# Designing a minibinder against a sarcosine oxidase gamma subunit

The target is a Jannaschia protein of the sarcosine oxidase gamma subunit family.

Target sequence: MSEITRVTDLGMITLRGDLATLSGAVEAATGCDAPDTRMMTASGDFRCLWMSPDELLVTCRRDDASELARRLSAALSDGFATVAEVTDARAVFDVSGPHRAAALAKLMPVDFAALAEAEVRRTRLAQVAAACWDEGDRYRVVCFRSVQDYVEAALRNAARGPFPAAFRA

Starting binder: GEWKEYKDYKYMLIRFPYDDDYDYDYDDDDDRRYAHLLTIKKKDGTIVNNWNIKDPDEDELEEIVYEILEMIIDFYENQ

Predicted starting complex, target first:
Amino acid sequence: MSEITRVTDLGMITLRGDLATLSGAVEAATGCDAPDTRMMTASGDFRCLWMSPDELLVTCRRDDASELARRLSAALSDGFATVAEVTDARAVFDVSGPHRAAALAKLMPVDFAALAEAEVRRTRLAQVAAACWDEGDRYRVVCFRSVQDYVEAALRNAARGPFPAAFRA
Amino acid sequence: GEWKEYKDYKYMLIRFPYDDDYDYDYDDDDDRRYAHLLTIKKKDGTIVNNWNIKDPDEDELEEIVYEILEMIIDFYENQ
Repeated sequence: MSEITRVTDLGMITLRGDLATLSGAVEAATGCDAPDTRMMTASGDFRCLWMSPDELLVTCRRDDASELARRLSAALSDGFATVAEVTDARAVFDVSGPHRAAALAKLMPVDFAALAEAEVRRTRLAQVAAACWDEGDRYRVVCFRSVQDYVEAALRNAARGPFPAAFRA
Repeated sequence: GEWKEYKDYKYMLIRFPYDDDYDYDYDDDDDRRYAHLLTIKKKDGTIVNNWNIKDPDEDELEEIVYEILEMIIDFYENQ
């Protein structure tokens, strides 16, 4: 059975700038390697996600977010980078269970069967922007907080079914 | 899009450019592919479901939409 869980303990920091420079600072602070295009890297509770040619998203425990943002801001202060904690500006959902890929495929134009283990897809979820990546036994979805009620409702409706085995994907 | 009627429901089909990369490098005119979002609601406004149709043959799109509508309506009414 598919299940939708609101994630409330995740800290999030967005970084914009030269990706090599950003990745160096993120590696020093978290241990996450520089991610390739549309991929993520991980070290313990940290994730570093490639979001665009000039944007990384770092996730961590919520309690770690403020200090991590401060460290990253200090490390990048002499360049043109922007560092912002966005923990409270985003909403995060986990989609779990045996039909999780089928549920998300109803909403996102993503071929989940072909999705690589560490791949990050930033595209539309129903009518709004979102990002999705695999956390092993669940997919994680992040969206802007302003659309959180829309996204939660869409996910819960998709998770109820139907899930036809042979339908178009 | 605009809402259309089907049985005791309304539906809307919205077309979006299909891409695998949000800041993508696809051609705008030549190789553009599309996904369609089908949203179905009761006449009272209750959303029943959403359904993404990835890169359909355009001459088959209408048939695909009705197949999905029937499947979702049957599921909703038999819960």

All structures and binding effects here are computed predictions, which only experiments could confirm.

## The binder's strands and the loop after strand 2

The first variant carries Asn50→Gln on binder strand 4, where the asparagine rests against target Leu107. The prediction is level with the parent, the best design so far, which stays in place. Glutamine keeps that contact, and binder Asn52 adds hydrogen bonds to the backbone of target Lys106 and Leu107. The site seems to accept either amide.

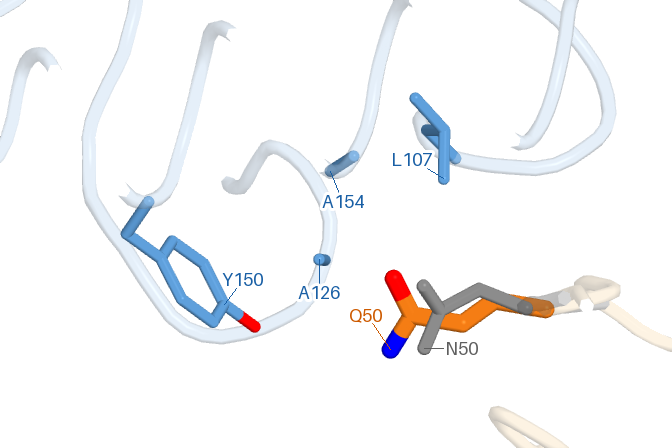
Asn50→Gln, with the old side chain gray, the new one orange, and target Leu107, Ala126, Tyr150 and Ala154 blue. Throughout, dashed lines are the polar contacts of just the one model drawn; a bond that most other predictions lack is treated as absent in the text.

Phe16→Trp enlarges a strand 2 ring that lies against target Arg124 and Gln127. The modelled interface is essentially unchanged in quality. Tryptophan keeps only Arg124, and binder Leu37 also leaves Gln127, so the larger ring appears to offer nothing extra.

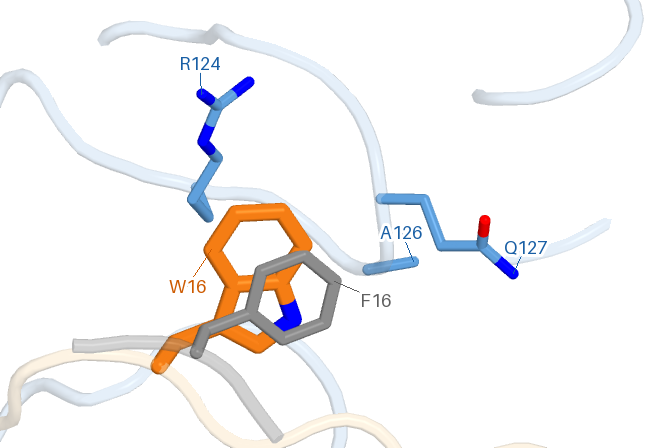
Phe16→Trp beside target Arg124, Ala126 and Gln127.

Tyr22→Asn replaces a loop residue that touches target Arg122. This variant ties with the parent in the prediction. Asparagine meets target Arg38 instead, suggesting that the loop can exchange partners at little cost.

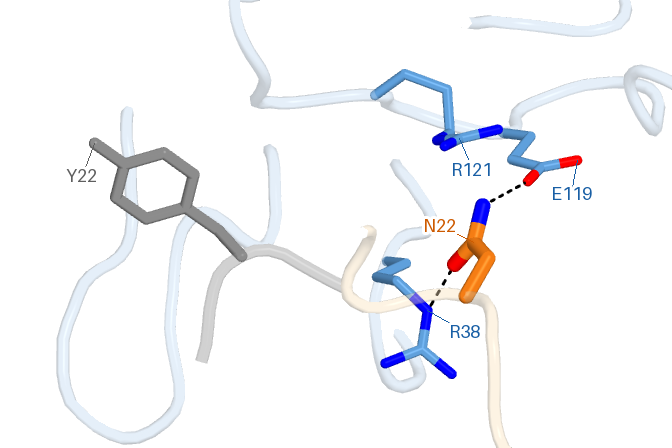
Tyr22→Asn near target Arg38, Glu119 and Arg121, with the old binder superimposed on the new pose.

## Strand 4 and helix 1

Asn52→Gly removes a strand 4 side chain that sits against target Lys106 and Leu107, at a position whose backbone hydrogen-bonds to that of Lys106. The variant comes out behind in the prediction. The backbone bond survives, but the packing is gone. Glycine's flexibility may also make the strand less stable.

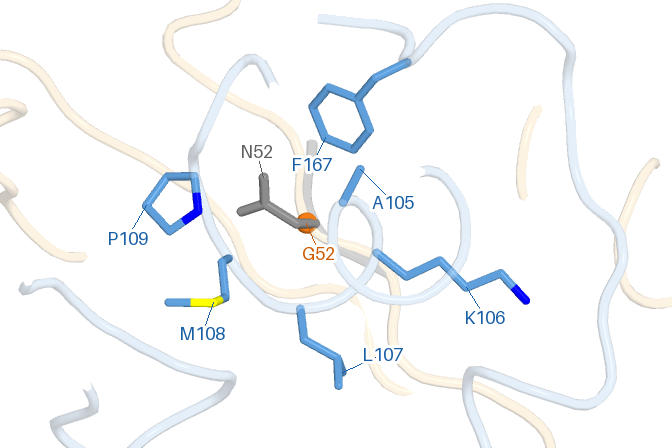
Asn52→Gly beside target Lys106, Leu107, Met108 and Pro109.

On the same strand, Asn49→Leu replaces an amide that hydrogen-bonds to the backbone of target Gly161. The modelled interface deteriorates. Leucine only grazes target Asn157, and a new backbone hydrogen bond from binder Val48 to that residue does not compensate. Leucine is close to asparagine in size, so the likely problem is lost polarity.

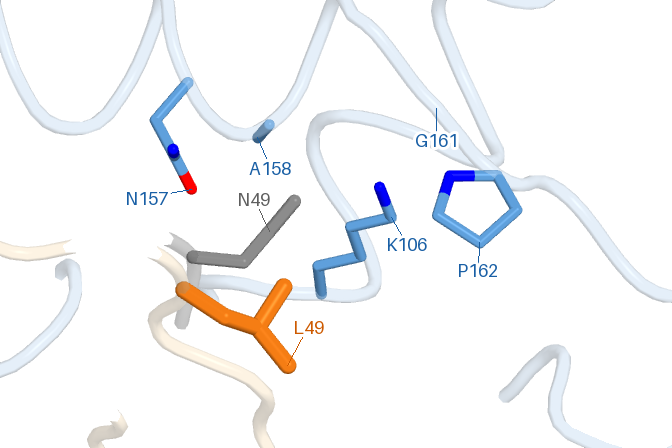
Asn49→Leu among target Lys106, Asn157 and Gly161.

In helix 1, Ile68→His changes a residue that leans on target Phe167. The prediction shows no real difference. Histidine still meets Phe167, so its ring can apparently stand in for the aliphatic group. Elsewhere, binder Asn52 trades some packing for hydrogen bonds, and binder Ile72 leaves target Pro162.

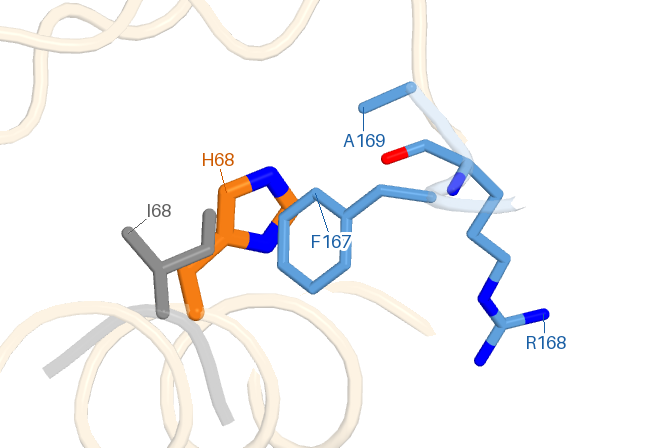
Ile68→His beside target Phe167, Arg168 and Ala169.

Asn52→Trp puts a large ring where the asparagine contacts target Lys106 and Leu107. In the prediction, it falls behind the parent. Tryptophan retains the backbone bond and spreads across target Lys106 through Pro109 and Arg124, while binder Ile14 and Phe16 both lose target Gln127. Its bulk may shift the neighboring strands, and more contact at one position need not help the whole interface.

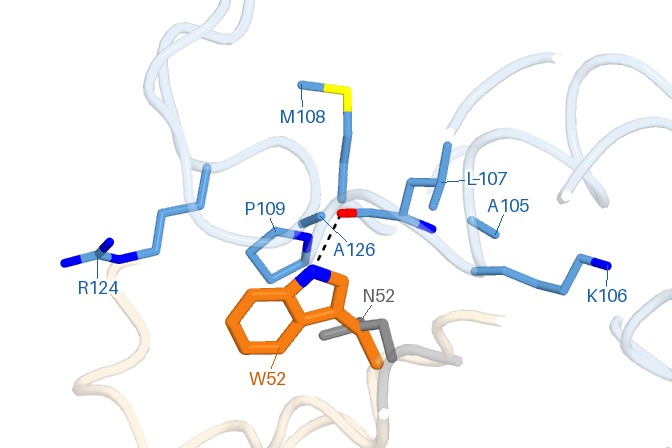
Asn52→Trp with target Lys106, Leu107, Met108, Pro109 and Arg124.

Glu67→Arg reverses the charge of a helix 1 residue that forms a salt bridge with target Arg168. The variant comes out ahead in the prediction and becomes the parent. Arg67 itself has no lasting target contact. Binder Asn49 gains a hydrogen bond to target Lys106 and binder Trp51 reaches target Phe163, while binder Phe16 loses target Gln127. Releasing the salt bridge may let strand 4 settle better, though this explanation is indirect.

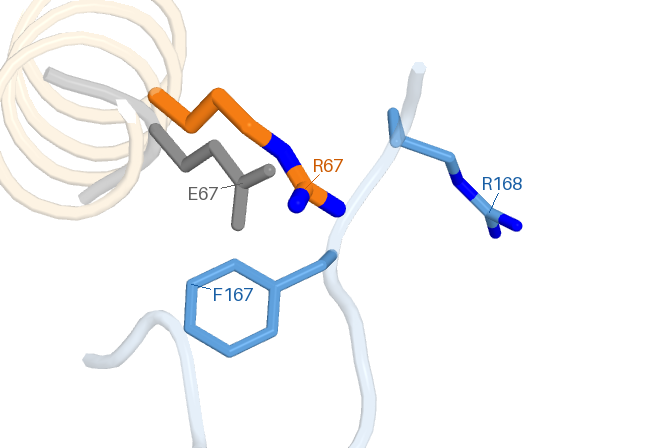
Glu67→Arg near target Phe167 and Arg168.

Ile68→Lys alters the adjacent residue, which has no consistent target contact in the new parent. The modelled interface deteriorates sharply, leaving no reliable pose from which to read contacts. Since histidine is tolerated in the earlier parent, one possibility is that a full positive charge fits poorly beside binder Arg67 and the nonpolar ring of target Phe167.

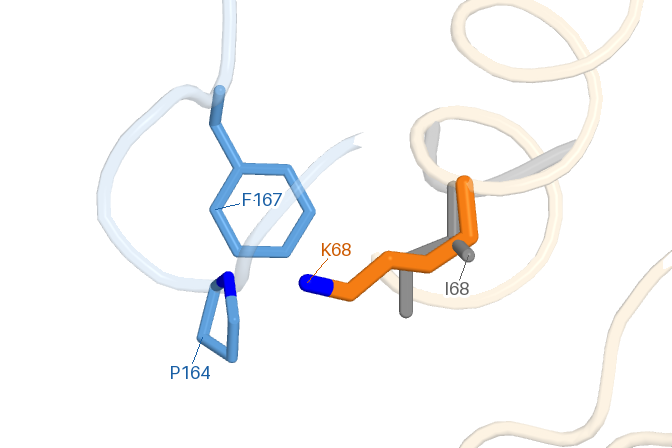
Ile68→Lys near target Pro164 and Phe167, with the variant superimposed on the parent's pose.

## The acidic loop and strand 4

Tyr24→Leu changes a binder loop residue with no stable target partner. The variant lands neither ahead nor behind in the prediction. Leucine finds no partner either, which probably explains the tolerance. New contacts from binder Phe16 to target Gln127 and from binder Asn52 to target Arg124 bring no clear benefit.

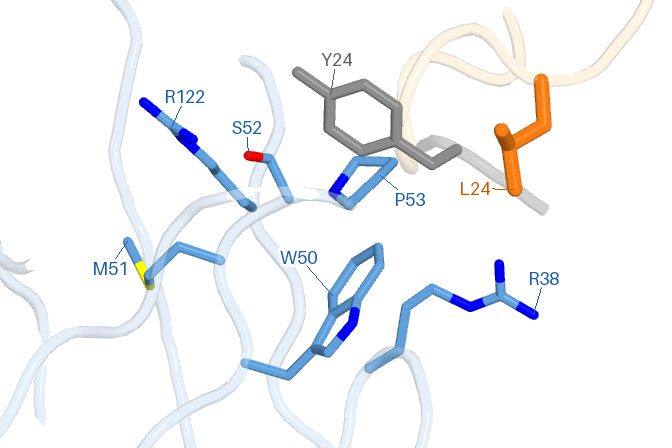
Tyr24→Leu with target Arg38, Trp50, Met51 and Arg122.

Asn49→Pro replaces the strand 4 amide, which now hydrogen-bonds to both target Lys106 and the Gly161 backbone. This variant comes out far behind in the prediction. Proline touches target Asn157 but makes neither bond, and binder Asn50 and Trp51 lose target Leu107 and Phe163, respectively. With a constrained ring and no backbone NH, proline probably distorts the strand as well as removing a polar group.

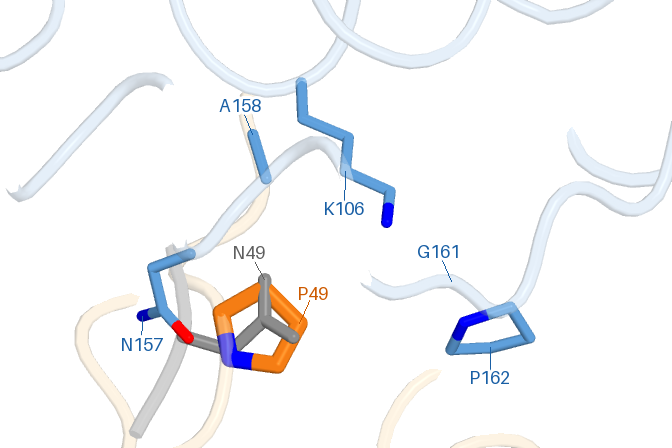
Asn49→Pro among target Lys106, Asn157 and Gly161.

Back in the loop, Asp21→Glu lengthens a side chain that only brushes target Thr123 in this parent. The predicted outcome is about the same. Glutamate holds no steady contact, although binder Asp23, Tyr24 and Asp25 pick up target Thr123, Arg38 and Arg121, respectively. Again, the loop seems to rearrange with little consequence.

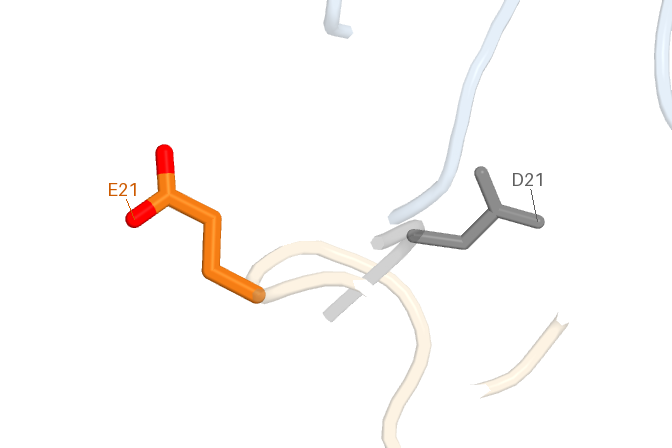
Asp21→Glu, with the old binder superimposed on the new pose and no target residue near enough to show.

Asn49→Phe substitutes an aromatic ring for the amide bonded to target Lys106 and Gly161. The modelled interface deteriorates. Phenylalanine lies against Lys106 without either hydrogen bond, and binder Trp51 loses target Phe163. Despite new hydrogen bonds from binder Val48 and Lys54, nonpolar packing looks like a poor replacement for a polar contact here.

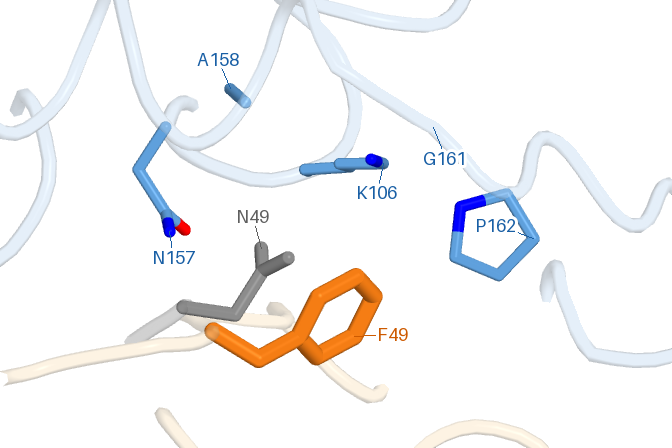
Asn49→Phe beside target Lys106, Asn157, Gly161 and Pro162.

## Strands 3 and 4

Lys54→Met changes a strand 4 residue that makes only glancing contact with target Asp111. The modelled interface improves, and the mutation joins Arg67 in the parent. Methionine settles against target Pro109 and Val110, while binder Asn52 gains a hydrogen bond to target Arg124. A flexible, uncharged side chain likely suits this small nonpolar patch better than lysine does.

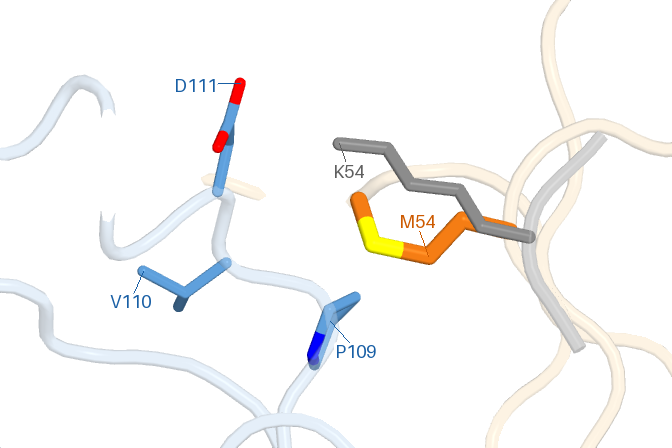
Lys54→Met beside target Pro109, Val110 and Asp111.

On strand 3, Leu37→Glu replaces a side chain nestled against target Ala126 and Gln127. The prediction puts this variant far behind. No dependable pose emerges, so its contacts are unknown. A plausible cause is the cost of stripping water from a carboxylate to place it where leucine sits.

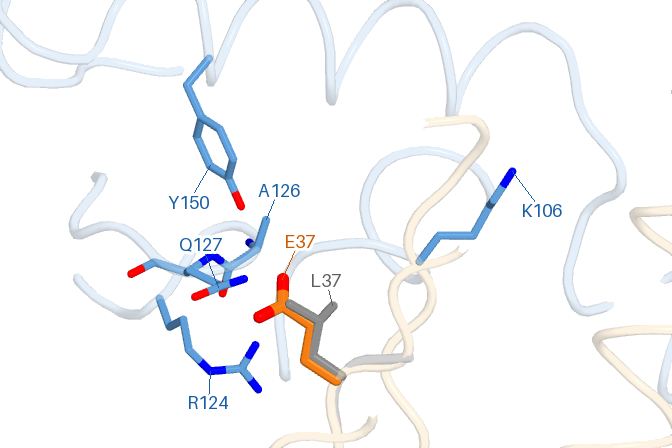
Leu37→Glu near target Arg124, Ala126 and Gln127, with the variant superimposed on the parent's pose.

Asn49→Asp swaps the amide that bonds to target Lys106 and Gly161 for a carboxylate. It comes out ahead in the prediction and is carried forward. Aspartate gives up the Gly161 bond but forms a salt bridge with Lys106, and the backbone of binder Val48 gains a hydrogen bond to target Arg160. Taken with leucine, proline and phenylalanine, this suggests that the site prefers a short polar group, especially one that complements the lysine's charge.

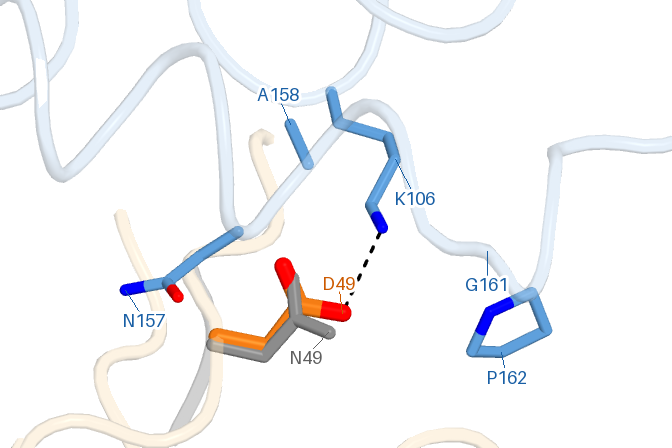
Asn49→Asp among target Lys106, Asn157 and Gly161.

## The whole interface

The best design carries Asn49→Asp/Lys54→Met/Glu67→Arg. It comes out far ahead of the starting binder in the prediction, with a confidently modelled interface.

Final binder: GEWKEYKDYKYMLIRFPYDDDYDYDYDDDDDRRYAHLLTIKKKDGTIVDNWNIMDPDEDELEEIVYRILEMIIDFYENQ

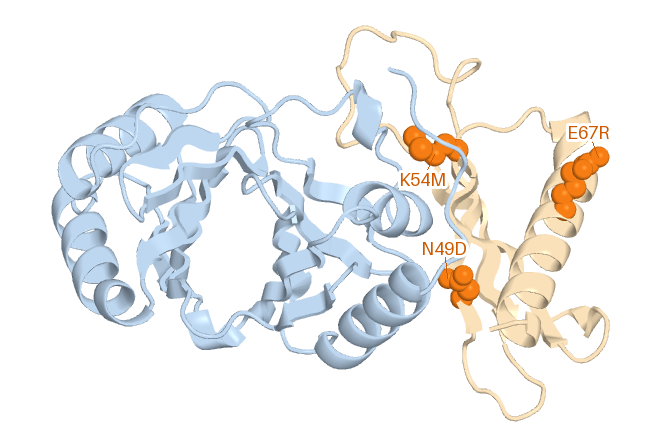
The final complex, with the target pale blue, the binder pale orange and the mutated side chains as orange spheres.

The predictions favor a binder that lays strand 4 along target Lys106 to Val110. On that strand, they prefer a short acidic residue at 49 to pair with Lys106, and a flexible nonpolar one at 54 to cover Pro109 and Val110. At binder position 52, asparagine combines packing and hydrogen bonding at a moderate size.

Hydrophobic side chains surround this strand in the model. Binder Leu37 covers target Ala126, and binder Trp51 spans target Lys106 and Pro162 through Pro164. Binder Met71, Ile72 and Phe75 gather around target Pro162, although no variant tests these residues or Trp51. At binder position 67, arginine is favored over glutamate even at the cost of a salt bridge.

The predictions argue against nonpolar residues at binder position 49, above all proline, and against glycine or tryptophan at 52, glutamate at 37 and lysine at 68. The mutations tried at 16, at 50 and in the acidic loop make little predicted difference.